Biochemist: The starting design is a 72-residue minibinder: QDPLDEFYELLDELIEEWQRLMRAYRRAKRSGDPEDYEAAKEALQDFAAAFFLLIQFFFAARDAAERRRRRQ

Its target is a VapC family toxin from a type II toxin-antitoxin system of a Marinimicrobia bacterium: MIVVDTNVIAYLMINGEFTDRAKKVFMKDPEWVAPVLWKYEFLNILATLVNTGRADLNDVIKHYEKTIKILSRIEKEPNYDNVLSLTKHHKISAYDAQFVSLAMEINIPLITQDNQLLENFPDLAKSMHQFIS

Computed backbone of the complex, before any changes:
């Protein structure tokens, strides 16, 4: 069981440079966990693709619906007292702190490409490359 | 019918199968039987390899066709 950040989910669900690594992460451990925040962040990624002319609106609407159904059972909520404590002590956003807090509470790795999280939490956070190696 | 609409309809059936395999995997993991766990994990992974490939192929093919049109 691993916590994945929203960008790892996006790499799996949207074809791109890191899609093959995201697939290998899934094949190594298919039990992905994320705070509910992931769907609002993913929605924003899709909106950006539409607004920059990189994707068609109707396709993105259908893709979001399917992604939510595929990943609907991954959601777990962190303790928000711990989230706020992490933001104070580590100078990270409350958004990032939700993923970190959830991984700490369950005592499982956080898979992320965010260099700040990898540097601040070296015993908890792993890049996709570090996890599949 | 738009072939993409037909694909999305069939995808709903594949999502139901995905959800069934995920439930079976979670049950096998909780049971504590290592053989049941590995069998359920392998079944899920085999389905997932083809399932995500189909989703990604759809987006890749559409994006590539659109880029070719824009260049010409």
């Amino acid at each position: 069981m691993i916590v994945v950040d929203t960008n790892v989910i996006a790499y799996l669900m949207i074809n791109g440079e890191f899609t093959d690594r995201a697939k290998k992460v899934f094949m190594k451990d298919p039990e992905w966990v994320a705070p509910v925040l992931w769907k609002y962040e993913f929605l924003n990624i899709l909106a950006t693709l539409v607004n920059t002319g990189r994707a068609d609106l109707n396709d993105v609407i259908k893709h979001y619906e399917k992604t939510i159904k595929i990943l609907s059972r991954i959601e777990k909520e962190p303790n928000y007292d711990n989230v706020l404590s992490l933001t104070k002590h580590h100078k990270i956003s409350a958004y990032d702190a939700q993923f970190v807090s959830l991984a700490m509470e369950i005592n499982i790795p956080l898979i992320t490409q965010d260099n700040q999280l990898l540097e601040n939490f070296p015993d908890l956070a792993k890049s996709m490359h570090q996890f599949i190696s | 019918q738009d072939p993409l609409d037909e694909f999305y309809e069939l995808l709903d059936e594949l999502i139901e199968e995905w959800q069934r395999l995920m439930r079976a995997y979670r049950r096998a993991k909780r049971s504590g039987d290592p053989e049941d766990y590995e069998a359920a994990k392998e079944a899920l992974q085999d389905f997932a390899a083809a399932f995500f490939l189909l989703i990604q192929f759809f987006f890749a093919a559409r994006d590539a066709a659109e880029r070719r049109r824009r260049r010409q």

How does the binder sit?

Structural biologist: Its two helices lie across a hydrophobic patch that includes target L12, M13, F26, M27 and I70. Around it, the binder meets charged target residues such as E31, D59, K66 and K69. All structures and binding effects here are computed, not measured.

Biochemist: The first mutant is A48G+R67K. Binder A48 rests on target F26, and R67 grazes target R54. Does binding go down?

Structural biologist: No, it is predicted to stay level, so the start remains our working design. G48 only brushes target M27, and K67 finds no steady partner. The alanine's methyl group seems dispensable.

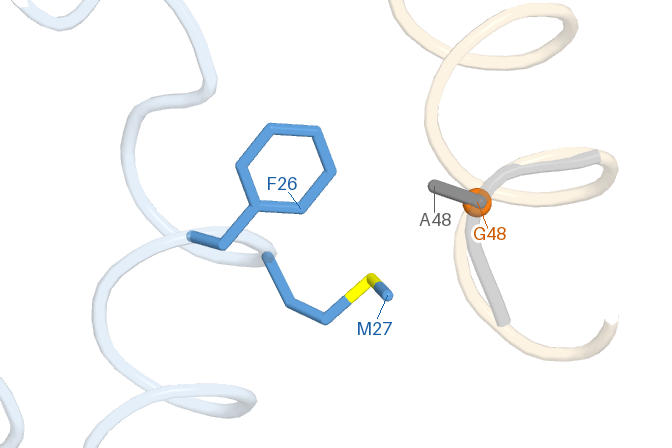
A48G beside target F26 and M27, with the old side chain gray, the new one orange and target residues blue. Dashes in these pictures mark polar contacts in a single prediction; the discussion ignores those that don't recur across predictions.

Biochemist: Binder M22 lightly touches target P30, and L44 packs against it. What would you expect from M22E+L44F?

Structural biologist: Probably weaker binding, and no reliable pose emerges. A charge or a bulky ring may fit poorly beside that proline, but I can't separate the two.

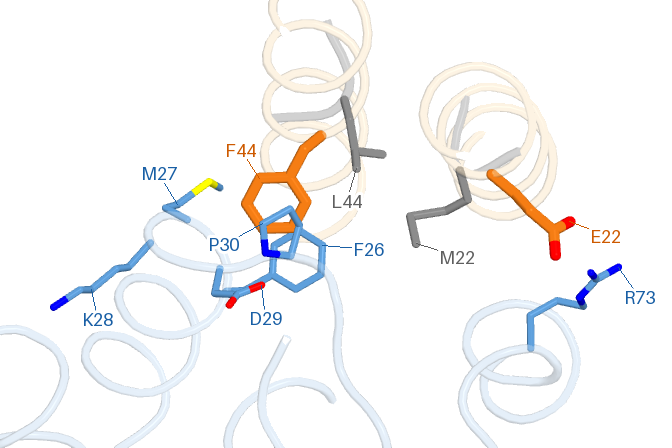
M22E+L44F overlaid on the earlier pose, near target F26, M27 and P30.

Biochemist: Binder I15 lies against target K66, K69 and I70, and A48 against target F26. Should I15A+A48V bind worse than the working design?

Structural biologist: Yes, it is predicted to, with no convincing placement. Alanine could leave a hollow while branched valine crowds its neighbors, and either might be responsible.

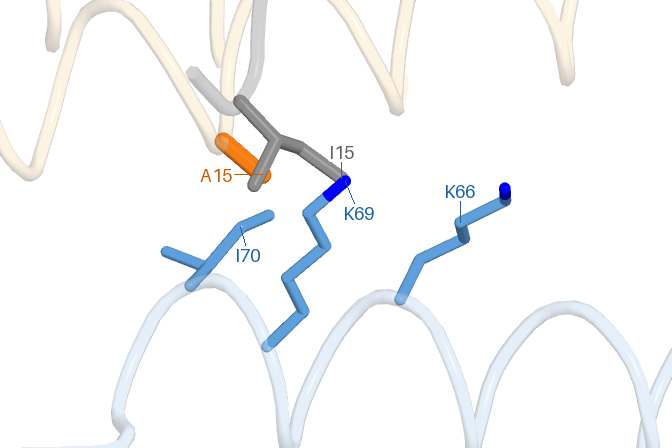
I15A with target K66, K69 and I70.

Biochemist: Binder Y25 covers target P30, while L53 just reaches target K23. Is binding preserved in Y25E+L53A?

Structural biologist: No, predicted binding is reduced, and the pose is uncertain. Glutamate would replace a ring suited to proline with a negative charge near target E31, though L53A may contribute too.

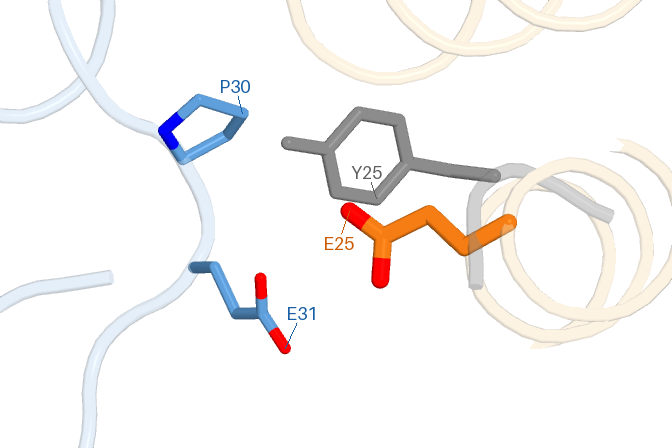
Y25E overlaid on the earlier pose, beside target P30 and E31.

Biochemist: Y25F+L44P changes two binder residues that lean on target P30. Does it sacrifice binding strength?

Structural biologist: Yes, the prediction is weaker, without a dependable pose. Phenylalanine keeps the ring, so I suspect the new proline, which tends to disrupt helices.

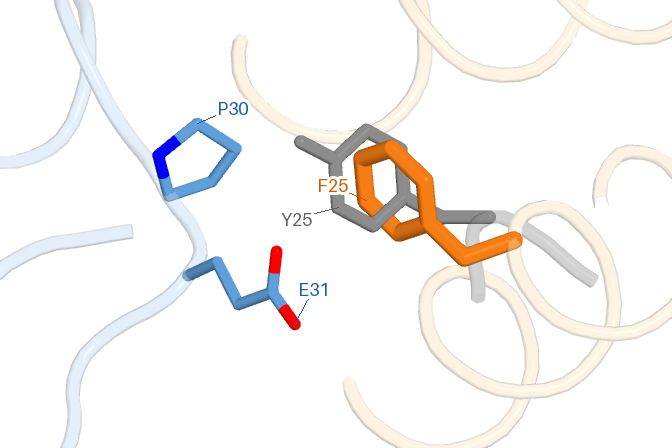
Y25F overlaid on the earlier pose, beside target P30 and E31.

Biochemist: Binder Q19 hydrogen-bonds to the backbone of target K69, and F58 skims target D59. Is Q19H+F58W an upgrade or a downgrade?

Structural biologist: A predicted upgrade, and it becomes the working design. H19 keeps the hydrogen bond and adds packing against target I70, while W58 meets target H63. Binder I55 and F59 also gain contact with target M13 and I14, respectively. Broader packing plausibly outweighs binder E66 coming close to the like-charged target D56.

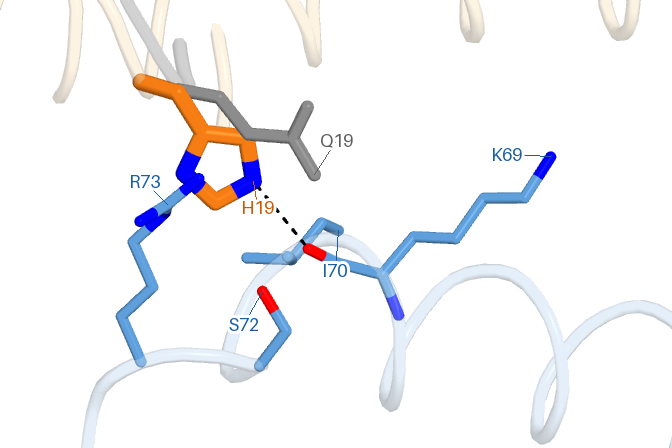
Q19H with target K69, I70 and R73.

Biochemist: Binder Q56 bonds to the backbone of target L12 and touches target N15 and T19. W58 sits on target H63. Does binding drop with Q56L+W58Y?

Structural biologist: No, modelled binding holds level, and the working design stays. L56 lies against target M13, I14 and N15, Y58 has no lasting contact, and binder Y8 gains hydrogen bonds to the backbone of target K62 and H63. Gains and losses may cancel.

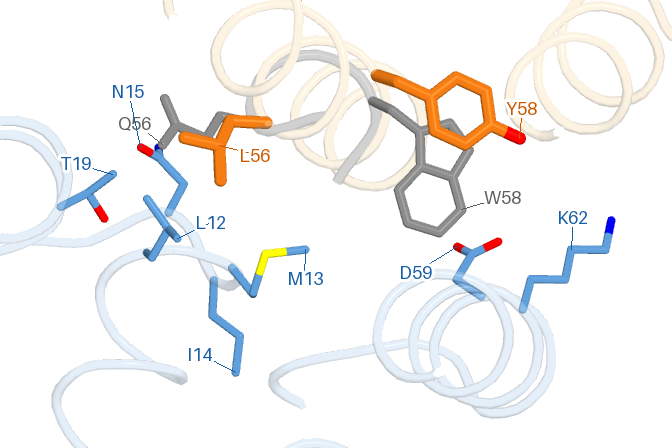
Q56L+W58Y with target L12, M13, I14, N15, D59 and K62.

Biochemist: Binder Y8 leans on target K62, and F59 on target I14, L49 and H63. What should Y8Q+F59H do, if anything?

Structural biologist: Weaken binding greatly, by prediction. No trustworthy pose remains. Histidine may be too polar for the phenylalanine's largely greasy surroundings, but the tyrosine ring is lost at the same time.

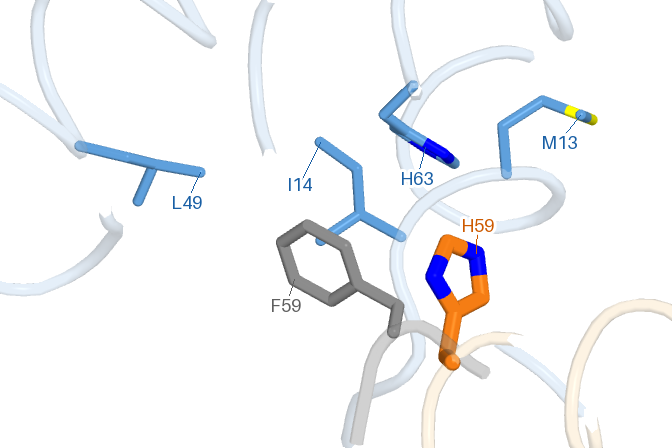
F59H with target M13, I14, L49 and H63.

Biochemist: Y8E+R26K replaces that same tyrosine on target K62, plus an arginine that grazes target E31 and R73. Should it bind worse than the working design?

Structural biologist: No, it is expected to bind better, and both changes carry forward. E8 forms salt bridges with target K62 and K66, and K26 rests against target E31. Binder W58 gains packing on both of those lysines, although L11, Q56 and F59 lose some contact. Matching the lysines with an acid is a likely reason, though neither change appears alone.

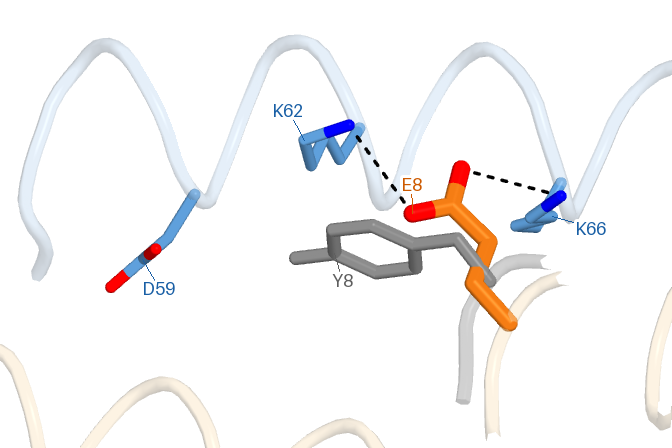
Y8E with target D59, K62 and K66.

Biochemist: Binder Q45 touches target M27 and hydrogen-bonds to its backbone, while R70 now pairs with target D56. Does Q45N+R70K preserve binding?

Structural biologist: Yes, it is essentially preserved in the prediction, and the working design stands. N45 and K70 make the same contacts, presumably because an amide and a positive charge remain within reach.

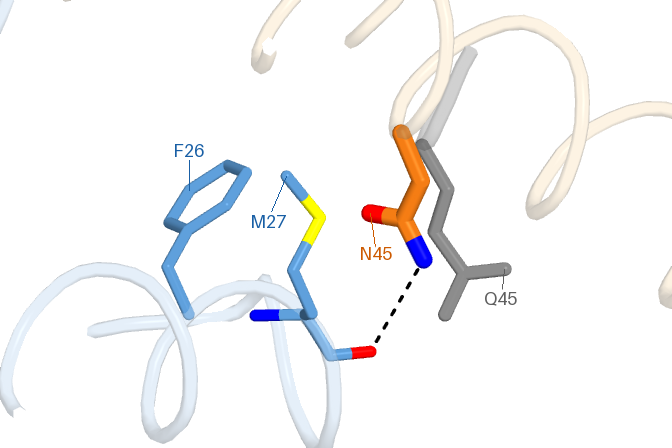
Q45N with target F26 and M27.

Biochemist: Binder F51 presses on target I70, and R70 has that salt bridge to target D56. Does F51Y+R70K cost any strength?

Structural biologist: No, computed strength is about the same, so neither change is adopted. Both contacts survive, while binder I55 shifts from target I70 to K66. There seems to be room for the hydroxyl but no reward.

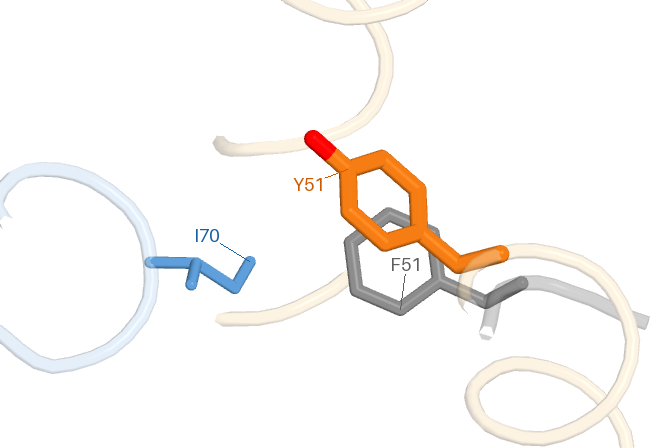
F51Y with target I70.

Biochemist: Binder D12 forms salt bridges with target K66 and K69. W18 lies on target F26 and hydrogen-bonds to the backbone of target I70. Is D12E+W18V a step up or down?

Structural biologist: A step down in predicted binding. E12 keeps both bridges, but V18 has no stable contact, and binder R62 loses packing on target D59. I suspect the missing indole, which supplies both a broad surface and a hydrogen-bond donor. New hydrogen bonds from binder H19 apparently don't compensate.

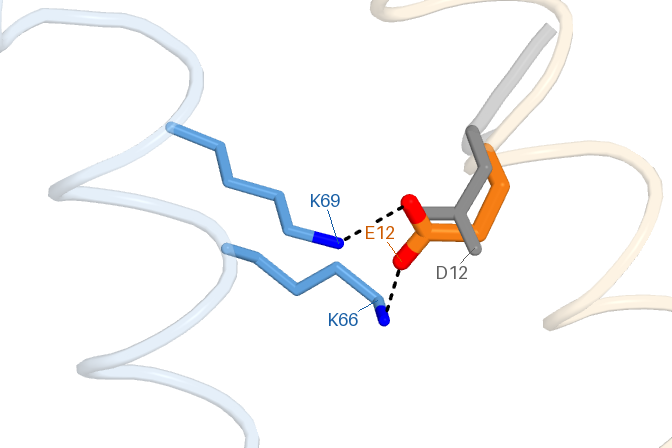
D12E with target K66 and K69.

Biochemist: Binder I55 sits against target M13 and I70. Does binding fall with I55L?

Structural biologist: No, it is predicted to rise, and L55 joins the working design. It touches the same partners, but binder A48 now reaches target M27, and F52 gains target K23 and M27. This change stands alone, so it earns the credit. Moving the branch point away from the backbone may let the helix settle more snugly.

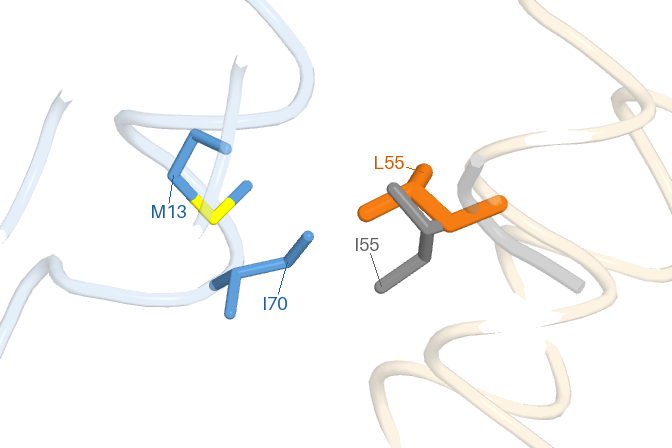
I55L with target M13 and I70.

Biochemist: With binder A48 now against target F26 and M27, what do you expect from A48E?

Structural biologist: Much weaker predicted binding, with no credible pose. Glutamate probably forces both bulk and charge into a tight hydrophobic spot. That fits the earlier mutants, where glycine is tolerated and the pair containing valine fares worse.

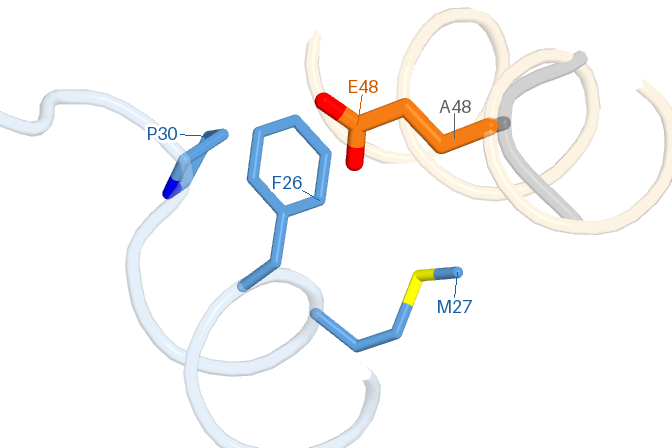
A48E overlaid on the earlier pose, near target F26, M27 and P30.

Biochemist: Binder F52 contacts target L12, K23, F26 and M27. R62 makes a salt bridge with target D59 and touches target K62. Should F52V+R62Y bind worse than the working design?

Structural biologist: Yes, modelled binding is worse. V52 loses target M27, and Y62 offers target D59 a hydrogen bond in place of the salt bridge. Other contacts rearrange, with binder Y25 leaving target P30. Thinner hydrophobic packing, the lost charge pair or both could explain it.

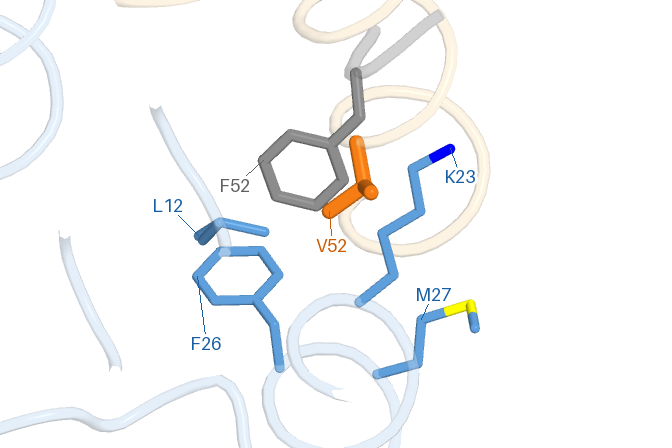
F52V with target L12, K23, F26 and M27.

Biochemist: Binder H19 hydrogen-bonds to target R73 and the K69 backbone, and also touches target I70. L44 rests on target P30. Does binding hold up in H19S+L44Y?

Structural biologist: No, it is predicted to fall sharply, leaving no clear pose. Serine may be too short to replace histidine. Every mutant replacing L44 also fares worse, though always with a second change.

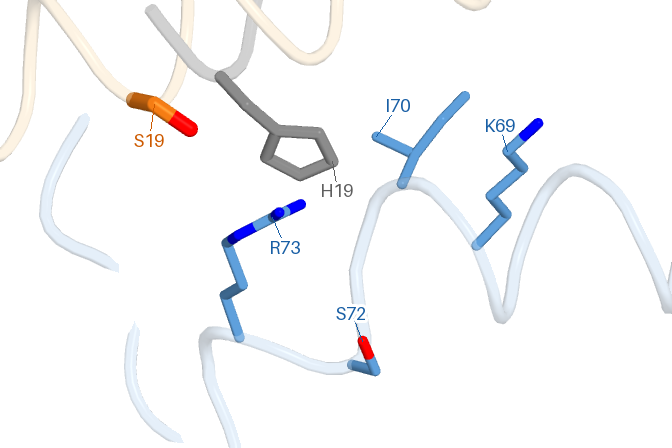
H19S with target K69, I70 and R73.

Biochemist: Binder R23 sits near target R73, both positive. Binder E66 touches target D56 and lies near target D59, all negative. Does R23D+E66W give up binding strength?

Structural biologist: No, predicted strength improves, and both changes are kept. D23 forms a salt bridge with target R73. W66 spreads over target R54, A55 and D56 and hydrogen-bonds to that aspartate. Binder K41 and R67 gain bonds to the target backbone, while R70 loses its bridge to target D56. Relieving repulsion at both sites probably helps, though I can't divide the credit.

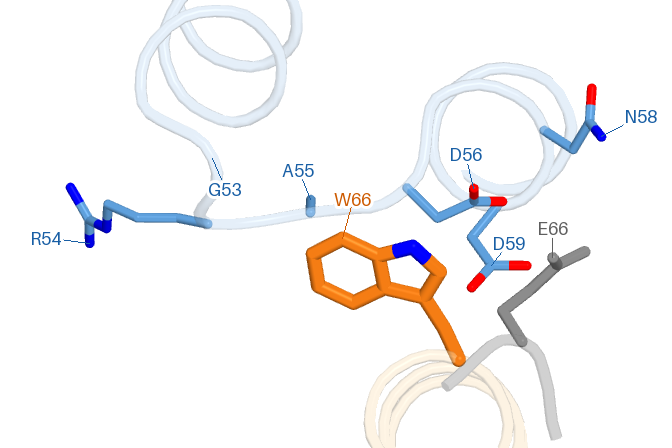
E66W with target R54, A55, D56 and D59.

Biochemist: Which design is best overall?

Structural biologist: The one carrying Y8E+Q19H+R23D+R26K+I55L+F58W+E66W. It is predicted to bind far better than the start, with a confidently modelled interface: QDPLDEFEELLDELIEEWHRLMDAYKRAKRSGDPEDYEAAKEALQDFAAAFFLLLQFWFAARDAAWRRRRRQ

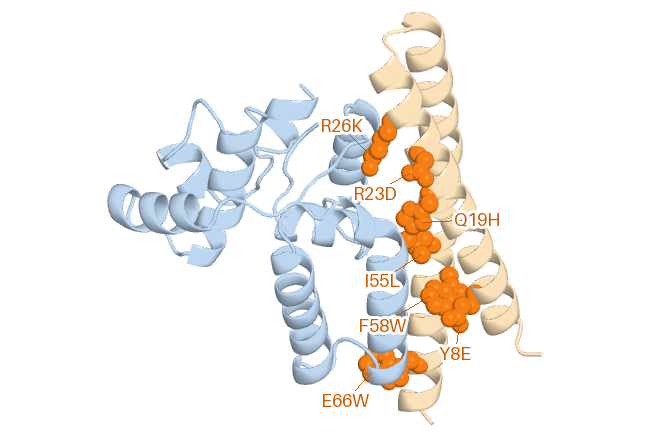
The final complex, with the target pale blue, the binder pale orange and side chains that differ from the start as orange spheres.

Biochemist: So what does this target want from a binder?

Structural biologist: The predictions favor a hydrophobic center, with binder I15, W18, F52 and L55 covering the patch around target M13, F26, M27 and I70. Leucine beats isoleucine at binder position 55, either phenylalanine or tyrosine serves at 51, and 48 is best kept small. They also favor binder Y25 and L44 on target P30, F59 on target H63, and H19 bonding to the target backbone, though that evidence comes from paired changes.

At the rim, they favor acids at binder positions 8, 12 and 23, facing target K62, K66 and R73, a positive residue at 62 for target D59, and tryptophan at 66 on the loop around target D56. Conservative swaps at binder 45 and 70 seem harmless. The predictions argue against burying a charge, shrinking the central hydrophobic residues, putting proline within a helix, or leaving like charges facing each other where a better match is available.